# Mutating a minibinder against a Paenibacillus PqqD family protein

The target is a coenzyme PQQ synthesis D family protein from Paenibacillus.

Target sequence: MKYEKNHFVQLRVISGKTYAVHNNDVYLFDEVEEAIWKLIDSDTTEEQIATIISNKYQVPFEEVHQDVREYLTELFHANMIEKVN

Starting binder: SVVLSALAREILREFGMTTLEQFVDFLRSEFGDNVQQIKSFLIAIIRELRRKILKAPEAFEELVENVIEELGISPEDGEEIKREVREELKKQ

Computed backbone of the complex, before any changes:
Amino acid sequence: MKYEKNHFVQLRVISGKTYAVHNNDVYLFDEVEEAIWKLIDSDTTEEQIATIISNKYQVPFEEVHQDVREYLTELFHANMIEKVN
Amino acid sequence: SVVLSALAREILREFGMTTLEQFVDFLRSEFGDNVQQIKSFLIAIIRELRRKILKAPEAFEELVENVIEELGISPEDGEEIKREVREELKKQ
């Protein structure tokens, strides 16, 4: 599955913490969530994201892929990202 | 001035702040009068700092009450914020 970022999501940083604002919703990113967010691109699959995160944090791919899929699904339901057709 | 709990001070330090006034000023500057964004930000804090906040959840509720008062949020909106904060604190 491929996603792209919603253009109306605004990122802000305060004291090294990144948060996203979209409509009435505010989301704080932890380190791993921010790393995933940065990799979301219309040419990048969830499997490719999971591979990069798995290698970066030295966590088994199967575990990372499940977590990435769940997180991307959450972002999609929050309208922060859209599915690429 | 309001005396902050140890938990409240730790939370504010995560955002580079030391006083309730700084935190209220930040919320006003970032979200203005958008009560829904303010509520969503407070809920987001619970989600990101859950392990720390659950050690003293009533201290976080007190911080939320102080924020509601200092921002002049209506009683109706303030009760909604407190209810949703309580519900989020009960989640696993």

All structures here, and all verdicts on whether a mutation strengthens, weakens or maintains binding, come from computation rather than measurement.

Trial 1. The binder changes Q to K at position 36 and L to Y at position 49, both in helix 3. Q36 lies against target N24, while L49 has no lasting target contact. The pair is expected to enhance affinity, and this design becomes the baseline. K36 still rests on N24, and Y49 only grazes target K17, so the contacts do not explain the gain.

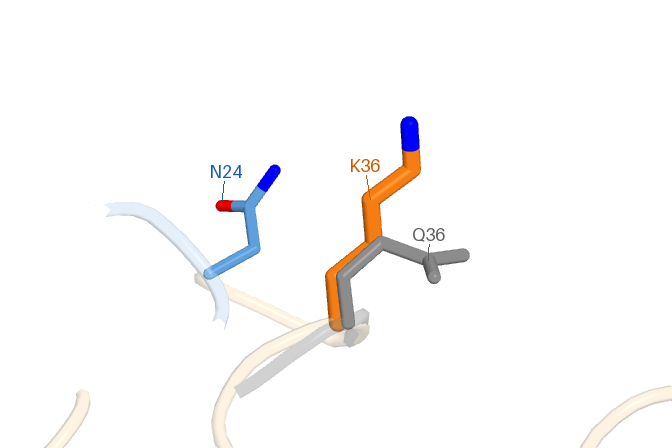
Q to K at position 36 beside target N24, with the old side chain gray, the new one orange and target residues blue. The close-ups each come from a single predicted structure, whose polar contacts are dashed; the discussion ignores those that don't recur across predictions.

Trial 2. The mutations are E to D at position 30, in helix 2, and K back to Q at position 36. Binder E30 packs against target R12 and Y19, forming a salt bridge with the arginine and a hydrogen bond with the tyrosine. K36 touches target N24. The design ranks about level, and the baseline stays. D30 keeps both interactions and adds a backbone hydrogen bond with R12, while Q36 still meets N24. The shorter acid apparently reaches the same partners.

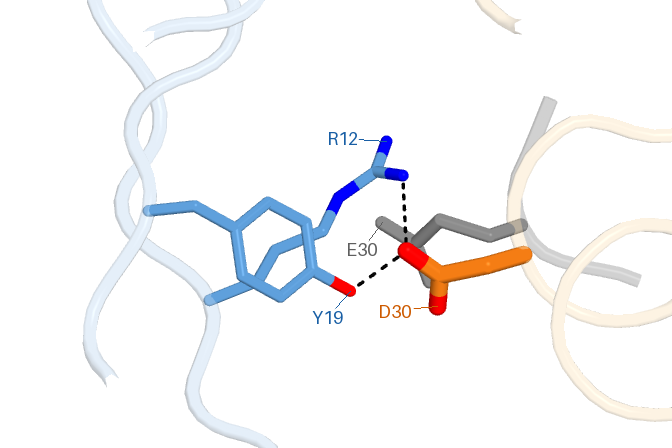
E to D at position 30, with target R12 and Y19.

Trial 3. The binder takes F to I at position 26, S to L at position 40 and F to M at position 41. F26 sits on target I14 and Y19, and F41 on V26 and L28. S40 lies against target D25 and V26, hydrogen bonding to the V26 backbone. The result is expected to be a much weaker binder and is dropped. It has no reliable modelled placement. Losing the aromatic rings could loosen hydrophobic packing, and leucine cannot replace the serine hydroxyl, but these effects cannot be separated.

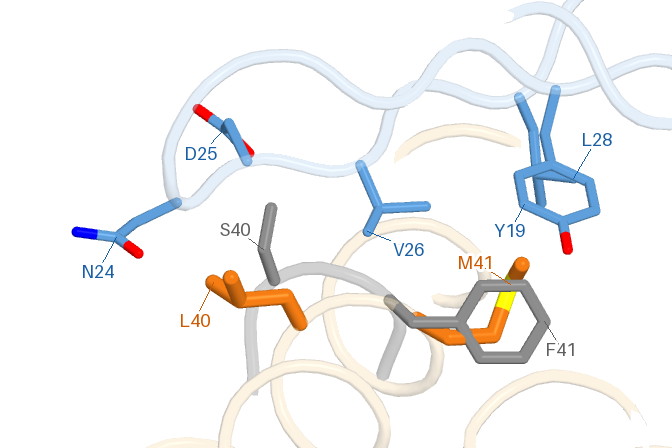
S to L at position 40 and F to M at position 41, with target Y19, N24, D25, V26 and L28.

Trial 4. Next come E to I at position 14, in helix 1, and E to G at position 30. These glutamates form salt bridges with target K17 and R12, respectively. The modelled interface deteriorates sharply, so neither mutation is kept. I14 of the binder merely brushes K17, and G30 has only a backbone hydrogen bond with R12. Binder F15 also loses its packing on target K17 and L28. New backbone hydrogen bonds elsewhere seem unable to offset the lost charge pairing and packing.

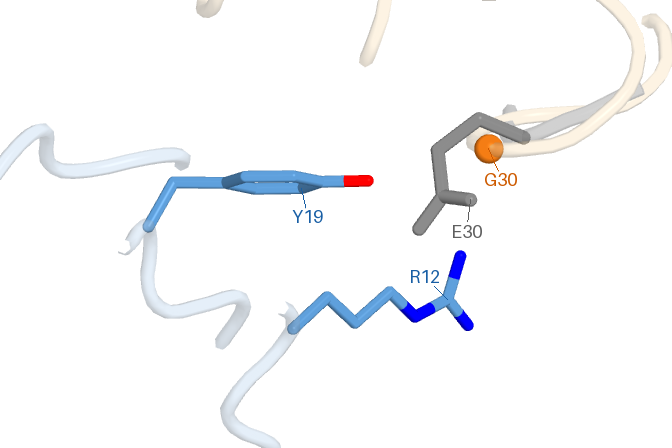
E to G at position 30, with target R12 and Y19.

Trial 5. The same acids, partners of target K17 and R12, now change E to A at position 14 and E to H at position 30. This design ranks worse and is set aside. A14 scarcely reaches target S15 and K17, though binder Y49 gains a hydrogen bond to K17. H30 packs on target I14 and hydrogen bonds with Y19 and, through the backbone, R12. Both salt bridges are gone again, but the retained bond to Y19 may explain why the loss is milder than in trial 4.

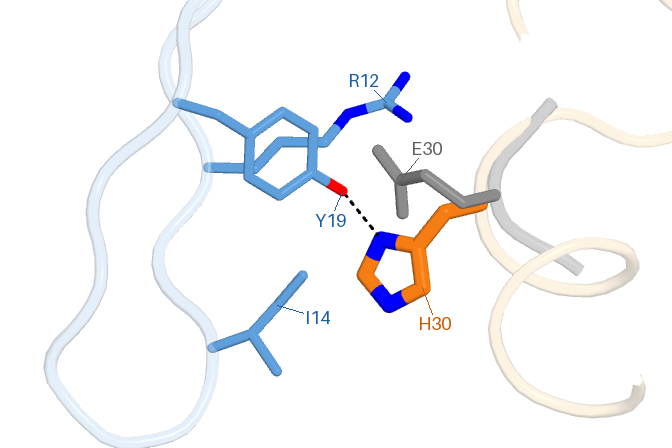
E to H at position 30, with target R12, I14 and Y19.

Trial 6. This trial combines E to N at position 30 with N to D at position 34. Binder E30 engages target R12 and Y19, and N34, in the loop before helix 3, hydrogen bonds to target N24. The combination is expected to reduce affinity greatly and is discarded. No trustworthy complex emerges. N30 lacks the charge that complements R12, while D34 loses a side-chain hydrogen bond donor and may bring negative charge near target D25. Either could be responsible.

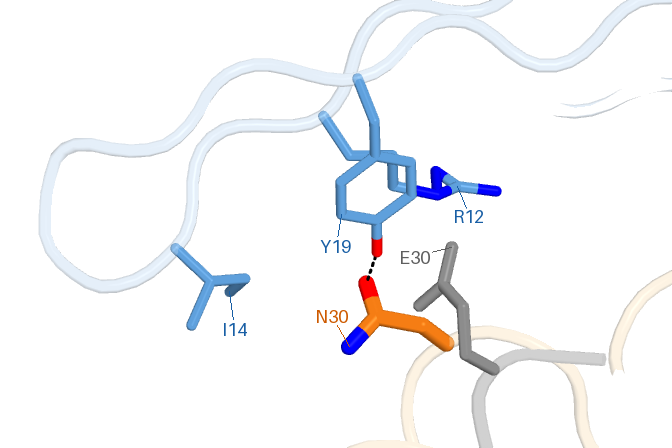
E to N at position 30, with target R12, I14 and Y19.

Trial 7. E to D at position 30 returns, now with K to R at position 36. The old residues contact target R12 and Y19, and target N24, respectively. Predicted affinity is essentially unchanged, and the baseline stands. R36 rests on N24, suggesting that this position accepts several long polar side chains. D30 hydrogen bonds with R12 and Y19 but shows no salt bridge here, so that particular contact may not be indispensable.

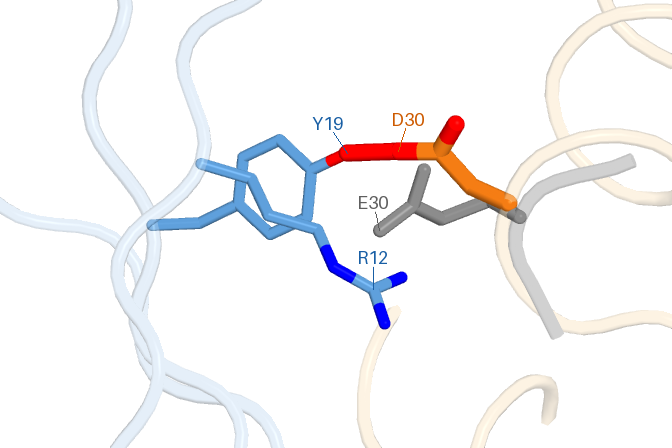
E to D at position 30, with target R12 and Y19.

Trial 8. The mutations are F to Y at position 31 and Y to E at position 49. Binder F31, in helix 2, nestles against target Y19 and V26, whereas Y49 just skims target K17. The design ranks far worse and is not retained. Its position on the target is uncertain. The added hydroxyl may fit poorly in a hydrophobic contact, or Y49 may matter more than its light touch suggests.

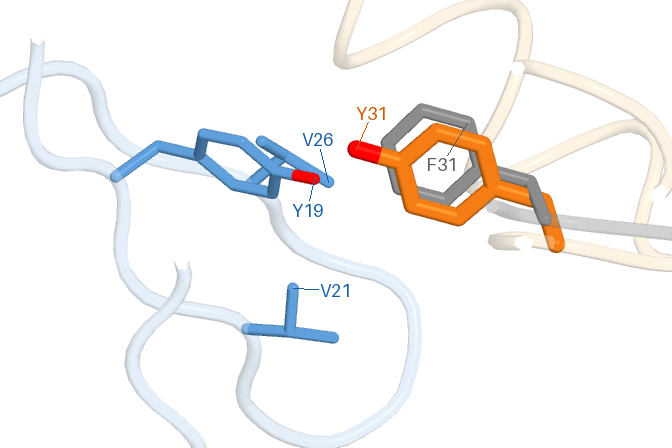
F to Y at position 31, with target Y19, V21 and V26.

Trial 9. Here F to M at position 26 accompanies E to D at position 30. Binder F26 covers target I14 and Y19, next to the contacts E30 makes with R12 and Y19. The pair is expected to hurt binding and is left behind. M26 reaches only I14, and D30 holds Y19 but loses R12. Since D30 appears in two designs that rank level, suspicion falls on the missing ring, which offers a broader packing surface than methionine.

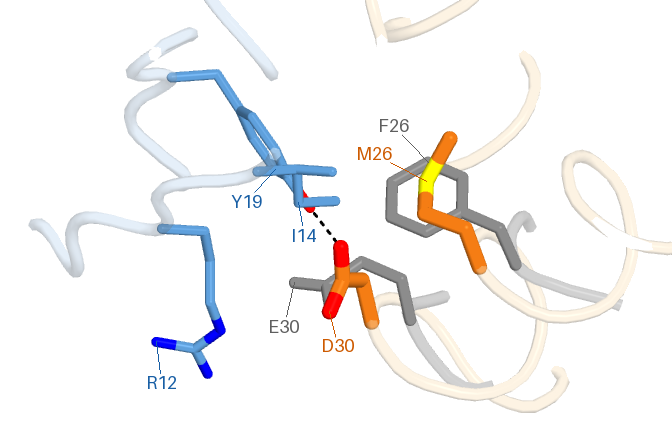
E to D at position 30 and F to M at position 26, with target R12, I14 and Y19.

Trial 10. Helix 3 receives K to R at position 36 and A to G at position 44. K36 touches target N24, and the methyl group of A44 meets target L28. The modelled interface deteriorates, leaving the baseline in place. R36 keeps its contact, but G44 hardly reaches L28, and target Y19 gains packing from binder F41 while losing it from E30. With R36 tolerated in trial 7, glycine is the likelier cause, as it removes the methyl and tends to destabilize helices.

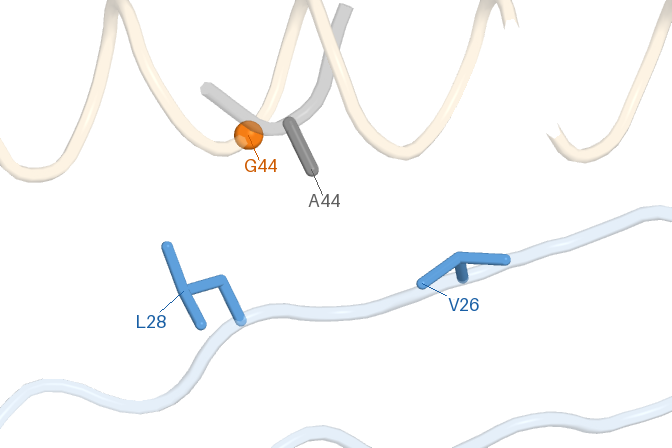
A to G at position 44, with target V26 and L28.

Trial 11. The binder changes F to D at position 41 and E to M at position 48. F41 packs against target V26 and L28. E48 also touches L28, but sits near the like charges of target D30 and E33. A far weaker binder is expected, and both mutations are dropped. The model gives no dependable binding arrangement. Putting a charge against hydrophobic side chains is probably costly enough to hide any benefit from removing the acid at 48.

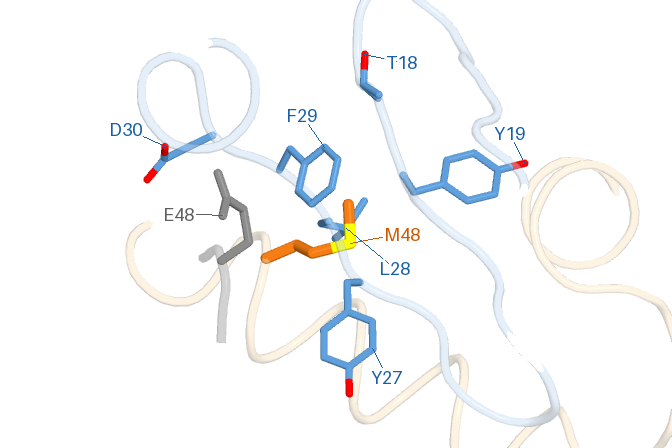
E to M at position 48, overlaid on the earlier design's pose, with target T18, Y19, Y27, L28, F29 and D30.

Trial 12. The mutations are E to D at position 30, E to Y at position 48 and K to R at position 90. Binder E30 pairs with target R12 and Y19, E48 lies on L28 near the target's acids, and K90, in helix 5, makes no steady contact. The modelled interface improves, and all three enter the new baseline. Y48 spreads across target K17, L28, F29 and D30. Binder D30 keeps the R12 and Y19 interactions, and R90 stays clear of the target. Trading charge repulsion for aromatic packing at 48 is the most plausible reason, though it is not tested alone.

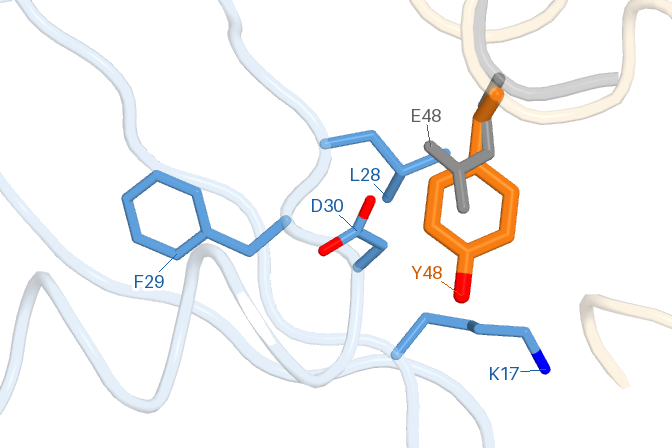
E to Y at position 48, with target K17, L28, F29 and D30.

Trial 13. This trial pairs F to P at position 15 with Y to R at position 48. Binder F15 lies on target I14 and K17, and Y48 spans target K17, L28, F29 and D30. The design ranks much worse and is set aside. No convincing complex is modelled. Proline may distort helix 1 as well as removing a ring. Arginine might suit the nearby target acids, but any such benefit is hidden in this pairing.

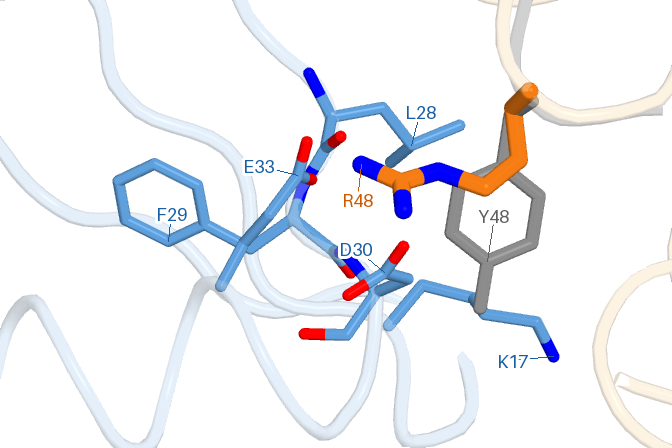
Y to R at position 48, overlaid on the earlier design's pose, with target K17, L28, F29, D30 and E33.

Trial 14. Helix 3 takes Q to A at position 37 and S to A at position 40. Q37 hydrogen bonds to the backbone of target N23 and packs on N24, while S40 bonds to the backbone of target V26. The mutations are expected to reduce affinity and are not kept. A37 makes only faint contacts, and A40 packs on V26 without a hydrogen bond. Target Y19 also exchanges binder F31 for F41 as a packing partner. The lost bonds to the target backbone probably account for the decline.

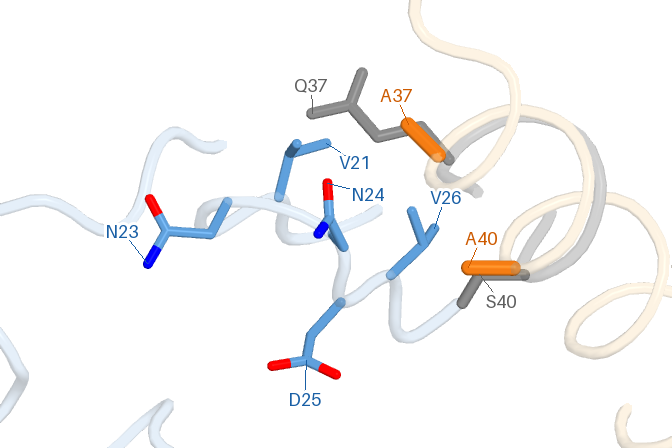
S to A at position 40 and Q to A at position 37, with target V21, N23, N24, D25 and V26.

Trial 15. Next are F to D at position 31 and A to I at position 44. Binder F31 packs against target Y19 and V26, and A44 lightly touches V26 and L28 in this baseline. The pair is expected to hurt binding severely and is discarded. The binder cannot be placed with confidence. Aspartate would put charge into a hydrophobic contact, and branched isoleucine may crowd the target strand.

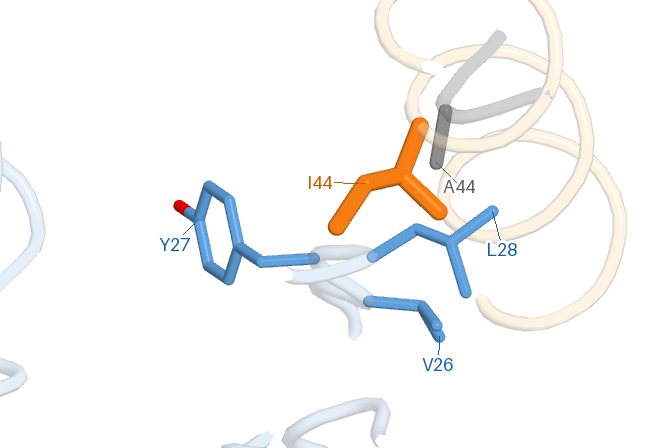
A to I at position 44, overlaid on the earlier design's pose, with target V26, Y27 and L28.

Trial 16. The binder changes M to F at position 17 and L to Q at position 54. M17, in the loop after helix 1, rests on target I14, while L54, in helix 3, has no persistent target contact. This is expected to be a stronger binder and becomes the baseline. F17 only brushes I14, and Q54 makes no steady contact either. The interface offers no clear explanation, although an effect on the binder's own fold is possible.

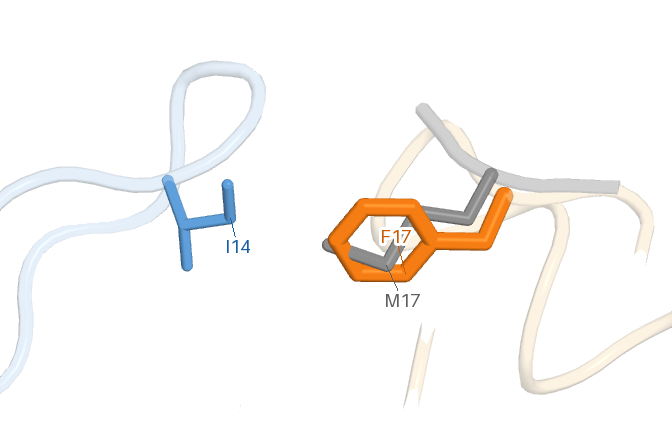
M to F at position 17, with target I14.

Trial 17. The mutations are F back to M at position 17, F to M at position 31 and A to L at position 44. Binder F17 grazes target I14, F31 sits on Y19 and V26, and A44 meets L28. The design ranks far worse, and the baseline holds. Its modelled placement is unreliable. Since M17 is compatible with earlier complexes, the lost ring at 31 or the added bulk at 44 more likely explains so large a drop.

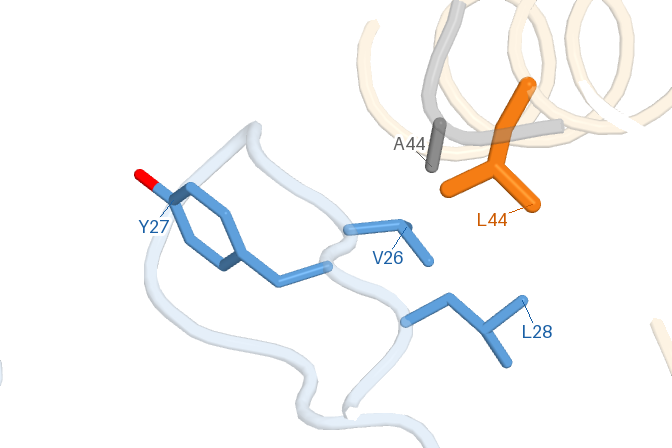
A to L at position 44, with target V26, Y27 and L28.

The best design overall comes from trial 16. It carries F17, D30, K36, Y48, Y49, Q54 and R90, ranks far better than the start and has a confidently predicted interface.

Final binder: SVVLSALAREILREFGFTTLEQFVDFLRSDFGDNVKQIKSFLIAIIRYYRRKIQKAPEAFEELVENVIEELGISPEDGEEIKREVREELRKQ

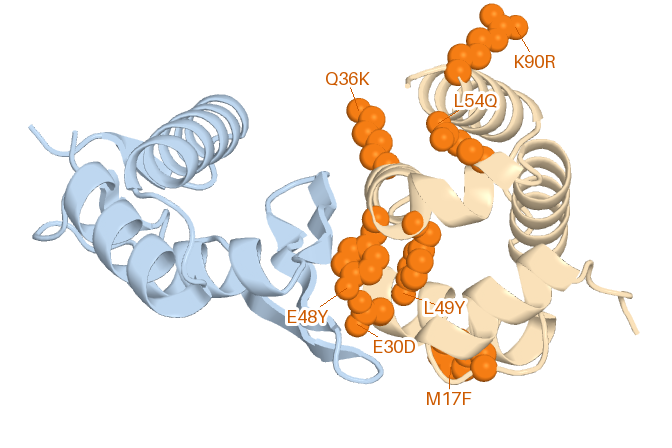
The final complex, with the target pale blue, the binder pale orange and side chains that differ from the start as orange spheres.

The predictions favor a binder that covers the target's exposed strand residues I14, Y19, V26 and L28 with phenylalanines at positions 15, 26, 31 and 41. Every design replacing one of these ranks worse, though always alongside other mutations. Alanine suits position 44, facing target L28, where designs with glycine or larger side chains fare worse. At position 48 the favored design has tyrosine, which packs on target L28, F29 and D30 without repelling the nearby acids.

Around this hydrophobic center, the predictions favor an acid at binder position 14 for target K17, and either acid at position 30 for target R12 and Y19. Binder Q37 and S40 supply hydrogen bonds to the target backbone at N23 and V26, while position 36 appears to accept K, Q or R against N24. The changes to avoid, by these predictions, are charges in the hydrophobic contacts, glycine or proline in the binding helices, bulk at position 44 and removal of these polar partners.